# Mutating a minibinder against small ribosomal subunit protein bS6

The target is small ribosomal subunit protein bS6 from Bacteroidota.

Target sequence: MLKHYENIIIITPILSDDQAKETAKEYENYIMQKKGKMIHQEHWGLKKFAYPIQKKQSGCYHLFEFLFNSDLVSDLELKLRQDERVLRFLTIKLNKYGIEYAERRRKKFLKKDEEL

Starting binder sequence: SEEEQKEKFYKATLNILKSEIKKAKKEGKLDSPEYAVKVSRILAILYIQVEEKKYLKELKKRLGKKSPVVKNIIDLILSKN

In silico complex, binder last:
């Protein structure tokens, strides 16, 4: 049975915003290739760090929300860890409360886009 | 040093969360989706940068009784796979 995850990645600021979105697309494709299901994505864009990370002063944040085989999460994290374009990442396995919270967050995000 | 910068970021995050809790409490929104989203992003951004559980555990200790949302999100972030 697939489990519900959020994954936030920070992409190197050396890449353009379009290149960062391409990097995120590669991970979306990877998730689907491994029989996962993409639920939602948010591109937060470039944000300044509180302190340098890998000698960078900023990074491009991208959020994924997806269903995934929990046995394969370590492989996904290994791929992220080995990717020179990815400065940091955080994977969160959602429980029932977290799923409800993520749904409300997703609805707020989609509503904002419609009104703009 | 890196540890000093992490501590500074932690202290800034603590102050931001105290302000958000006070604001949400005054508005009766401590259990609202809008408050929960804001808290989640603040906590996730802190943790992805510091990568040390101690900072989230300390935030939970200081703020968890004031905001169940803060407590629950920290528990969620620290719960692996």
């Amino acid at each position: 049975m697939l489990k519900h995850y959020e994954n936030i990645i920070i992409i190197t600021p050396i890449l353009s915003d379009d290149q960062a979105k391409e990097t995120a697309k590669e991970y979306e494709n990877y998730i689907m290739q491994k029989k996962g299901k993409m639920i939602h994505q948010e591109h937060w864009g470039l944000k300044k760090f509180a302190y340098p990370i890998q000698k960078k002063q900023s990074g491009c944040y991208h959020l994924f929300e997806f269903l995934f085989n929990s046995d394969l999460v370590s492989d996904l994290e290994l791929k992220l860890r080995q990717d020179e374009r990815v400065l940091r990442f955080l994977t969160i396995k959602l429980n029932k409360y977290g799923i409800e919270y993520a749904e409300r967050r997703r609805k707020k995000f989609l509503k904002k886009d419609e009104e703009l | 040093s890196e540890e000093e910068q992490k501590e500074k970021f932690y202290k800034a995050t603590l102050n931001i969360l105290k302000s958000e809790i006070k604001k949400a409490k005054k508005e009766g929104k401590l259990d609202s989706p809008e408050y929960a989203v804001k808290v989640s992003r603040i906590l996730a951004i802190l943790y992805i940068q510091v990568e040390e559980k101690k900072y989230l555990k300390e935030l939970k200790k200081r703020l968890g009784k004031k905001s169940p949302v803060v407590k629950n999100i920290i528990d969620l972030i620290l719960s692996k796979n």

All structures and binding effects described here are predicted, and none has been measured.

## Tyrosine in place of Lys6

With tyrosine in place of Lys6, in the binder's first helix, the modelled interaction gets much weaker. The lysine lies against target Tyr51, whereas the mutant has no reliable placement on the target. A rigid ring may fit poorly where a flexible chain sat.

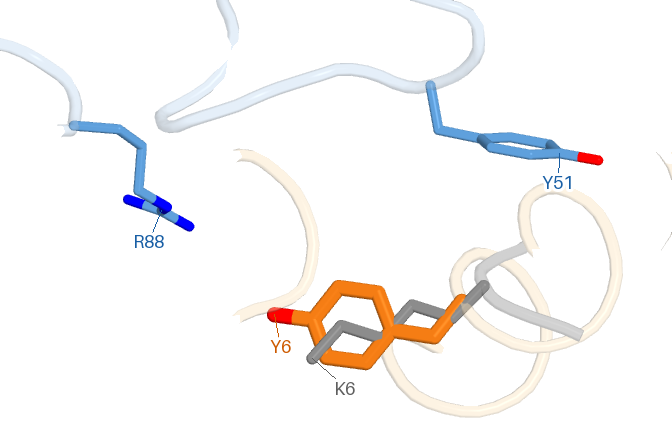
Tyrosine (new, orange) in place of binder Lys6 (old, gray), with target Tyr51 and Arg88 in blue. Each close-up shows one of several predicted models, with close polar atoms joined by dashes; a bond that most other predictions lack is treated as absent in the text.

## Lysine in place of Ser79

Lysine in place of Ser79 leaves the modelled interaction about the same. This loop serine only grazes target Lys93, and the lysine finds no lasting partner, so little is lost or gained. The parent sequence keeps serine.

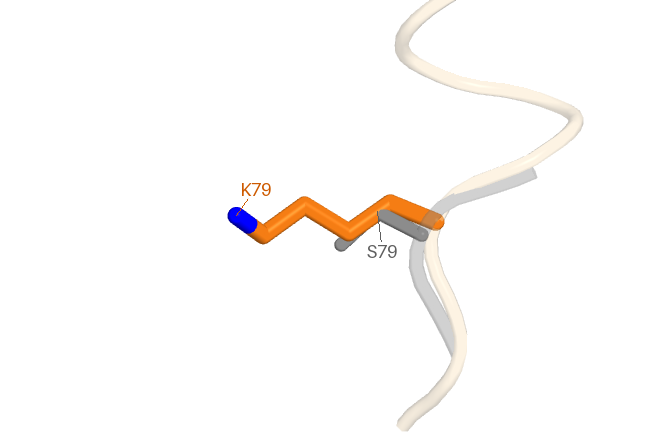
Lysine in place of binder Ser79, with no target residue near enough to draw.

## Glutamate in place of Ile48

The mutant with glutamate in place of Ile48 is far inferior by the score. From the second helix, the isoleucine nestles among target Ile8, Ile10, Arg88, Phe89 and Leu90, with a backbone hydrogen bond to Arg88. No dependable complex emerges for glutamate, probably because burying a charge in this largely hydrophobic patch is costly.

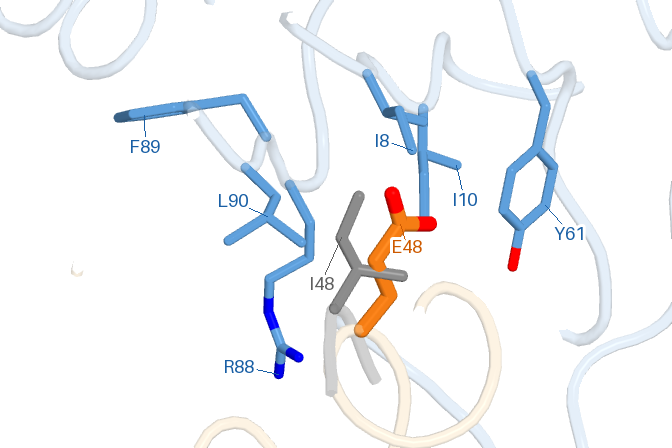
Glutamate in place of binder Ile48, overlaid on the parent's pose beside target Ile8, Ile10, Arg88 and Leu90.

## Phenylalanine in place of Lys6

Phenylalanine in place of Lys6 weakens the modelled interaction. The mutant's position is uncertain, so nothing shows whether the ring takes over lysine's contact with target Tyr51. Since phenylalanine lacks a hydroxyl, that group alone is unlikely to explain the tyrosine result.

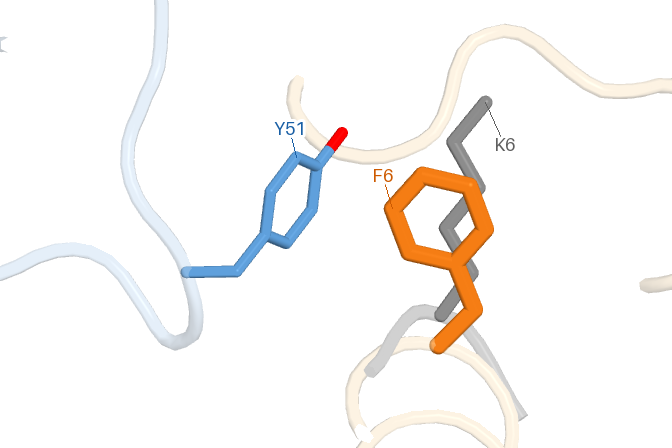
Phenylalanine in place of binder Lys6, next to target Tyr51.

## Alanine in place of Ser40, isoleucine in place of Asn81

Alanine in place of Ser40, together with isoleucine in place of Asn81, is inferior by the score. Ser40, in the second helix, touches and hydrogen-bonds to target Tyr101, while the binder's terminal Asn81 has no steady partner. Losing the hydroxyl could matter, but the mutant docks ambiguously and neither mutation is tested alone.

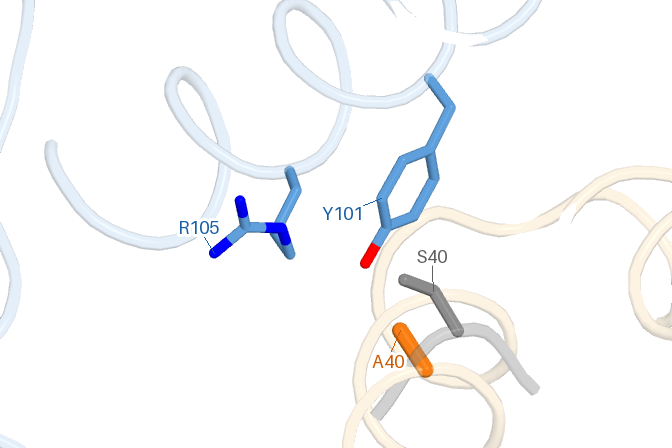
Alanine in place of binder Ser40, with target Tyr101 and Arg105.

## Arginine in place of Ile48, lysine in place of Glu51

With arginine in place of Ile48 and lysine in place of Glu51, the modelled interaction becomes far weaker. In the parent sequence, Ile48 fills the hydrophobic patch and the loop residue Glu51 forms a salt bridge with target Arg88. The mutant has no convincing bound arrangement. Two new positive charges near that arginine may repel it, though their shares cannot be separated here.

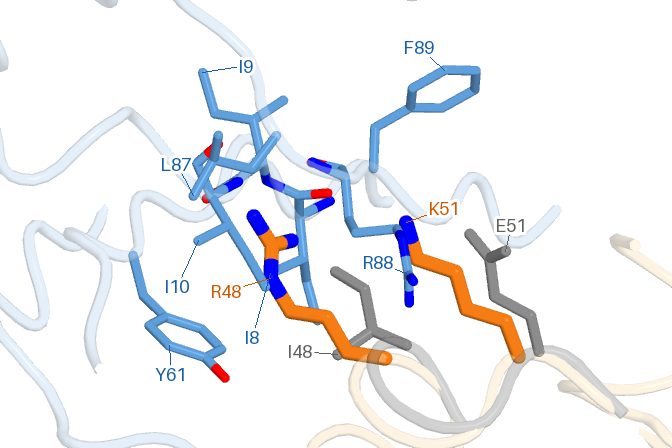
Arginine and lysine in place of binder Ile48 and Glu51, overlaid on the parent's pose near target Ile8, Ile10 and Arg88.

## Tryptophan in place of Gln5 and Arg41

Tryptophan in place of both Gln5 and Arg41 gives a mutant far inferior by the score. Binder Gln5 rests on target Tyr51 from the first helix, while Arg41, in the second, leans on target Trp44 and pairs with Glu42. Either bulky ring might crowd the interface, but the mutant's geometry is too uncertain to tell.

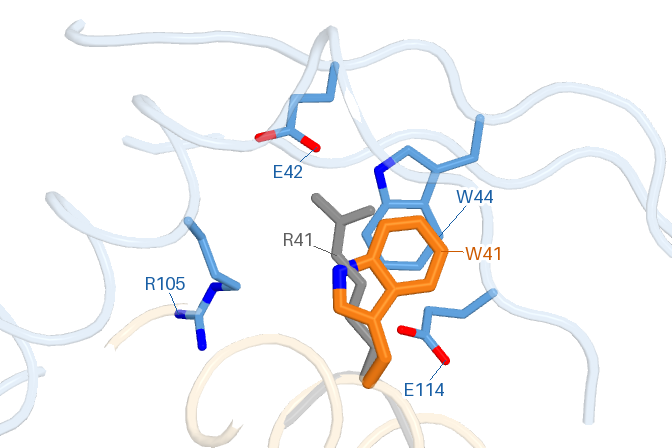
Tryptophan in place of binder Arg41, with target Glu42, Trp44 and Arg105.

## Tryptophan in place of Ile45

The modelled interaction gets much weaker with tryptophan in place of Ile45. This second-helix isoleucine sits against target Trp44, and the mutant cannot be placed with confidence. Both side chains are hydrophobic, so size or shape is the likelier problem.

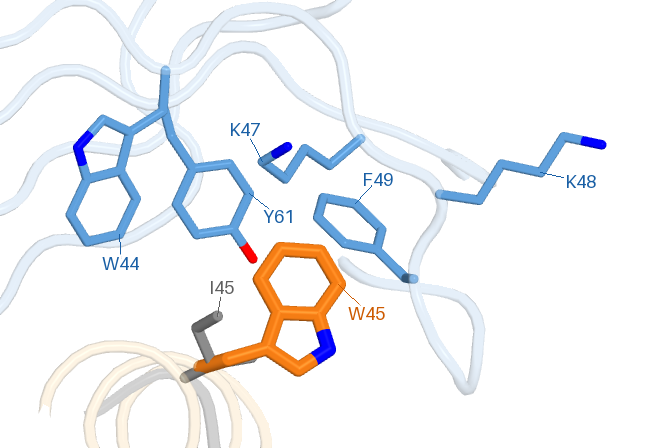
Tryptophan in place of binder Ile45, among target Trp44, Lys47, Phe49 and Tyr61.

## Tryptophan in place of Val50, phenylalanine in place of Val69

Combining tryptophan in place of Val50 with phenylalanine in place of Val69 proves far inferior by the score. The loop valine at position 50 only brushes target Tyr51, and Val69, in the binder's fourth helix, makes no lasting target contact. These contacts do not explain the loss, and the mutant's docking is unresolved. The larger rings might disturb the binder's own fold.

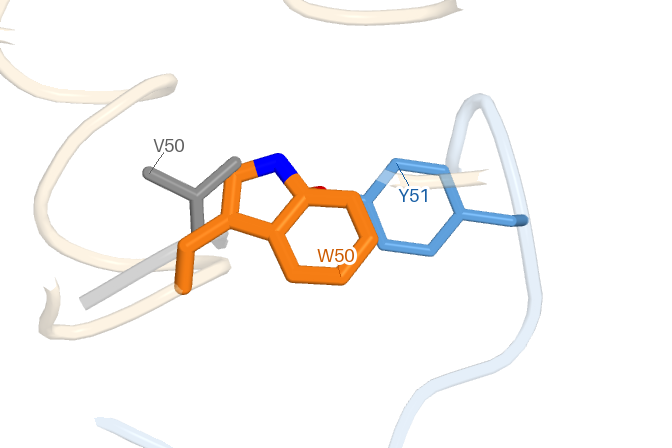
Tryptophan in place of binder Val50, beside target Tyr51.

## Leucine in place of Gln49, aspartate in place of Glu51

Leucine in place of Gln49 and aspartate in place of Glu51 together weaken the modelled interaction. Gln49, ending the second helix, touches target Phe49 and hydrogen-bonds to Tyr61 and the Ala50 backbone, while its own backbone bonds to target Tyr51 and Arg88. Leucine's side chain cannot form hydrogen bonds, and the shorter aspartate may reach Arg88 less easily. Without a trustworthy mutant complex, either explanation remains possible.

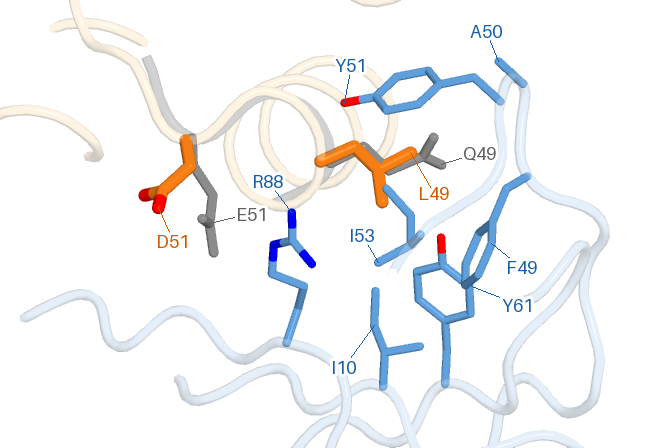
Leucine and aspartate in place of binder Gln49 and Glu51, with target Phe49, Ala50, Tyr61 and Arg88.

## Alanine in place of Glu2, serine in place of Ile77

A mutant carrying alanine in place of Glu2 and serine in place of Ile77 is inferior by the score. In the parent sequence, Glu2 meets target Tyr51 from the first helix, and Ile77 skims target Leu90 and Ile92 from the fourth. Both replacements are smaller and may give up packing, but no clear binding mode shows which matters.

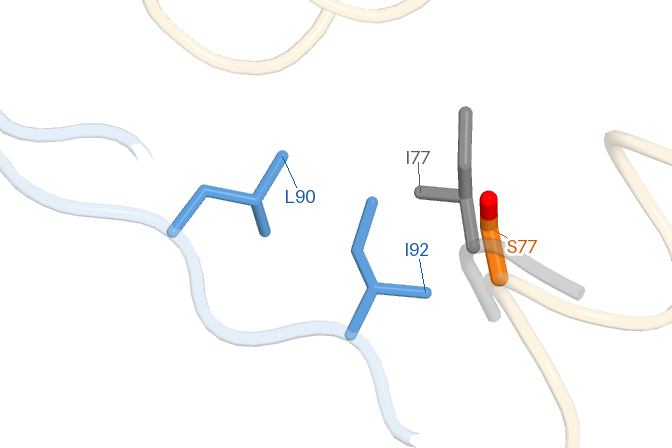
Serine in place of binder Ile77, overlaid on the parent's pose near target Leu90 and Ile92.

## Arginine in place of Ile48

On its own, arginine in place of Ile48 makes the modelled interaction much weaker, with no reliable placement. This mutation could therefore account for the earlier loss alongside Lys51. Both charges fare badly at position 48, suggesting that the patch around target Ile8, Ile10 and Leu90 needs a nonpolar partner.

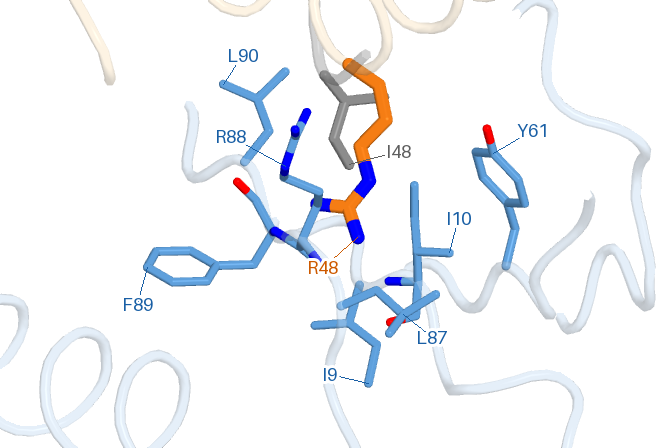
Arginine in place of binder Ile48, overlaid on the parent's pose among target Ile10, Tyr61, Arg88 and Leu90.

## Lysine in place of Arg41

With lysine in place of Arg41, the modelled interaction gets stronger. Lysine keeps the contact with target Trp44 and loses the salt bridge to Glu42, but it also avoids arginine's close approach to target Arg105. Relief of that repulsion may outweigh the lost ion pair. This mutant becomes the parent sequence.

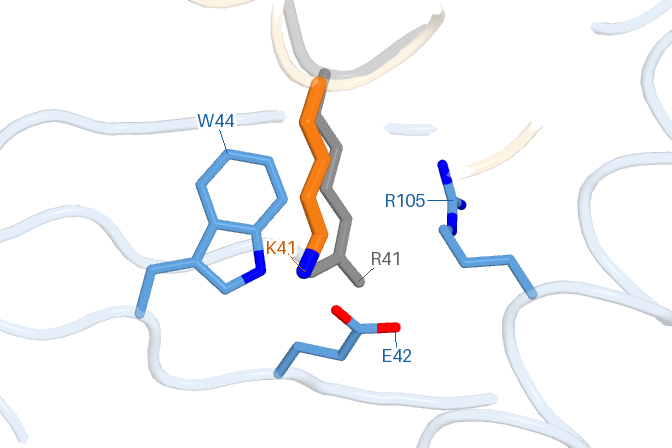
Lysine in place of binder Arg41, with target Glu42, Trp44 and Arg105.

## Leucine in place of Lys6

Leucine in place of Lys6 is far inferior to the new parent sequence by the score. As with both aromatic replacements, a defined contact with target Tyr51 gives way to an uncertain complex. All three remove a positive charge and a slender, flexible chain, so either property may be what this position needs.

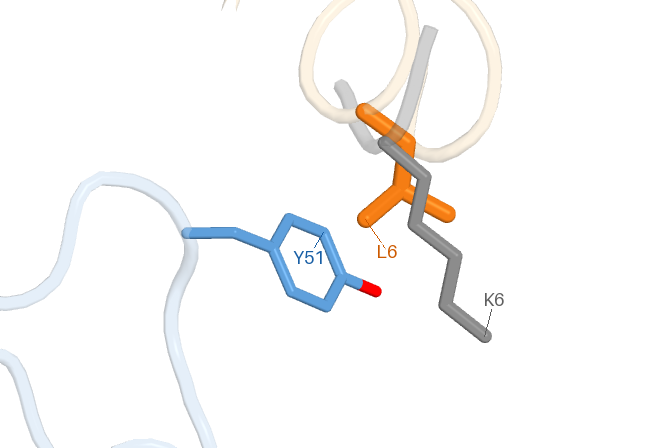
Leucine in place of binder Lys6, next to target Tyr51.

## Lysine in place of Arg62

The modelled interaction is essentially unchanged by lysine in place of Arg62. Neither side chain engages the target steadily from this third-helix position, and the charge is conserved. Arginine stays in the parent sequence.

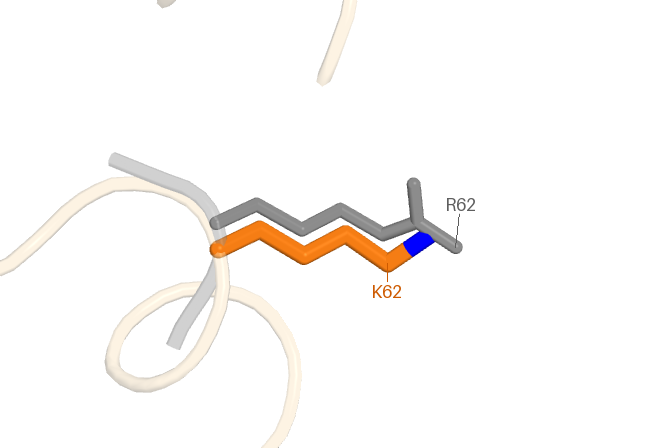
Lysine in place of binder Arg62, with no target residue within drawing range.

## Leucine in place of Ile48, proline in place of Glu51

Leucine in place of Ile48, paired with proline in place of Glu51, is far superior by the score. Leucine retains all of isoleucine's partners, including the backbone hydrogen bond to target Arg88, and also reaches target Tyr61. Proline gives up the salt bridge but still rests against Arg88. Elsewhere, binder Ile77 settles onto target Leu90, while binder Ser40 loses its hydrogen bond to target Tyr101 and binder Leu76 leaves target Gly98.

Leucine's different branching may fill the hydrophobic patch better, and proline may stiffen the loop after the second helix. Neither is tested alone, so the gain belongs to the pair. Both join Lys41 in the parent sequence.

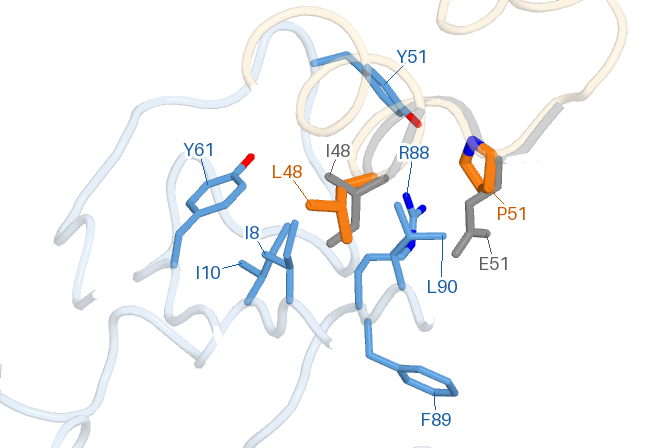
Leucine and proline in place of binder Ile48 and Glu51, with target Ile8, Ile10, Tyr61, Arg88 and Leu90.

## Glutamine in place of Leu76

Glutamine in place of Leu76 weakens the modelled interaction. The fourth-helix leucine lies against target Leu94 and Asn95, whereas glutamine touches Ile92 and Leu94 and hydrogen-bonds to the backbones of Asn95 and Gly98. Binder Ala36 replaces Ser40 against target Tyr101, binder Leu48 loses its packing against target Arg88, and binder Lys41 moves clear of target Lys47. The new hydrogen bonds may not repay the cost of stripping water from an amide and loosening packing elsewhere.

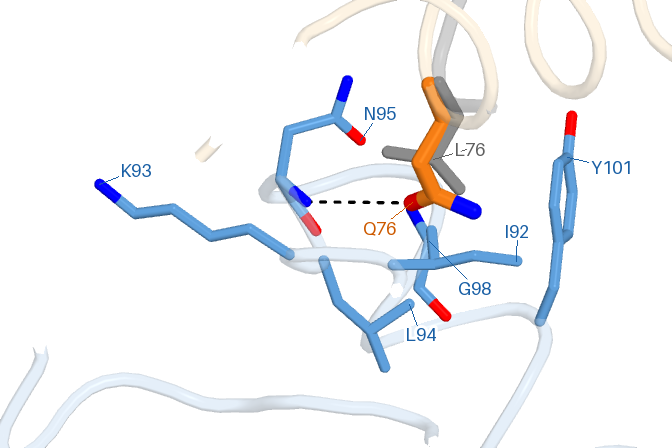
Glutamine in place of binder Leu76, with target Ile92, Leu94, Asn95 and Gly98.

## Alanine in place of Pro33, glutamine in place of Leu76

With alanine in place of Pro33 as well as glutamine in place of Leu76, the mutant is far inferior by the score. Alanine preserves proline's contact with target Arg104. Glutamine again meets target Ile92 and Leu94 but bonds only to the Asn95 backbone. Binder Ser40 and Ile77 lose their packing against target Tyr101 and Leu90, respectively. The loss exceeds that from glutamine alone, suggesting that proline helps, perhaps by shaping the start of the second helix.

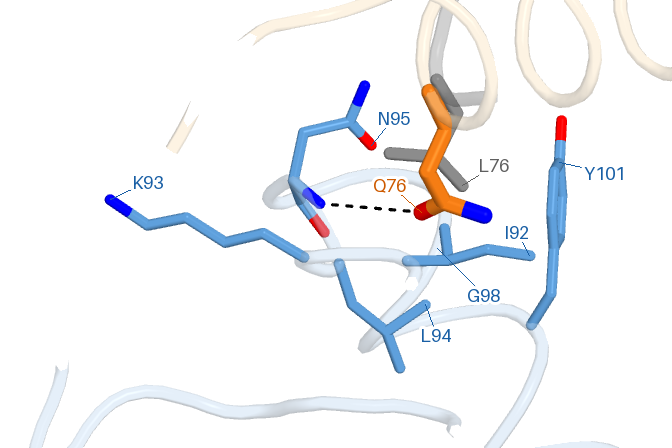
Glutamine in place of binder Leu76 in the double mutant, near target Ile92, Leu94 and Asn95.

## Asparagine in place of Ala36

The modelled interaction gets weaker with asparagine in place of Ala36. This second-helix alanine scarcely reaches target Tyr97, while asparagine lies against target Tyr101, and binder Lys41 is no longer close to target Lys47. These seemingly helpful changes do not explain the result, although asparagine is generally less suited to a helix. The parent sequence keeps alanine.

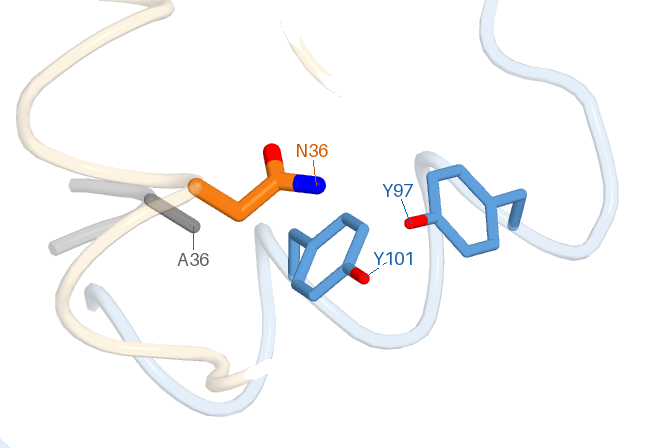
Asparagine in place of binder Ala36, with target Tyr97 and Tyr101.

## The final design and what the target wants

The best design carries lysine in place of Arg41, leucine in place of Ile48 and proline in place of Glu51. It is far superior to the starting binder by the score, and its interface is predicted with confidence.

Final binder sequence: SEEEQKEKFYKATLNILKSEIKKAKKEGKLDSPEYAVKVSKILAILYLQVPEKKYLKELKKRLGKKSPVVKNIIDLILSKN

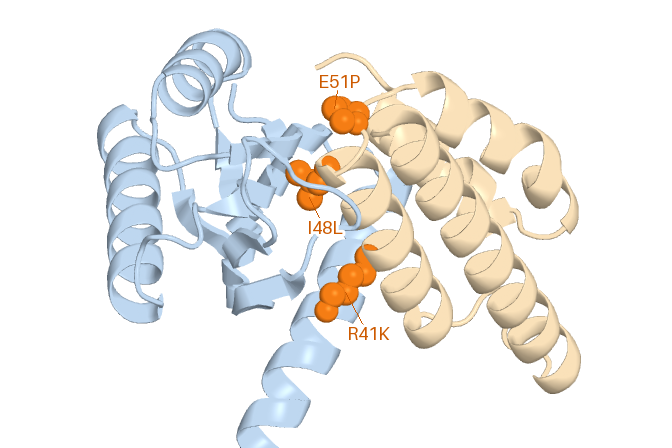
The whole final complex, with the target pale blue, the binder pale orange and the side chains that differ from the start as orange spheres.

The predictions favor an interface built around the binder's second helix. Position 48 needs an aliphatic side chain for the patch formed by target Ile8, Ile10, Tyr61, Phe89 and Leu90, and the best combination tried is leucine there with proline at 51. Alongside it, binder Gln49 supplies hydrogen bonds to target Ala50 and Tyr61. Against target Trp44, the predictions prefer isoleucine to tryptophan at 45 and lysine to arginine at 41.

On the flanks, they favor keeping binder Lys6 against target Tyr51 and the nonpolar Leu76 against target Leu94, along with alanine at 36 and probably proline at 33. Support for binder Glu2, Gln5, Ser40, Gln49 and Ile77 is less direct, since each is changed only in a double mutant.

The changes to avoid are a charge at 48, an aromatic ring or leucine at 6, and a polar amide at 36 or 76. Every mutant that adds an aromatic ring is predicted to bind more weakly, and an extra hydrogen bond or a retained salt bridge is no guarantee of a stronger modelled interaction.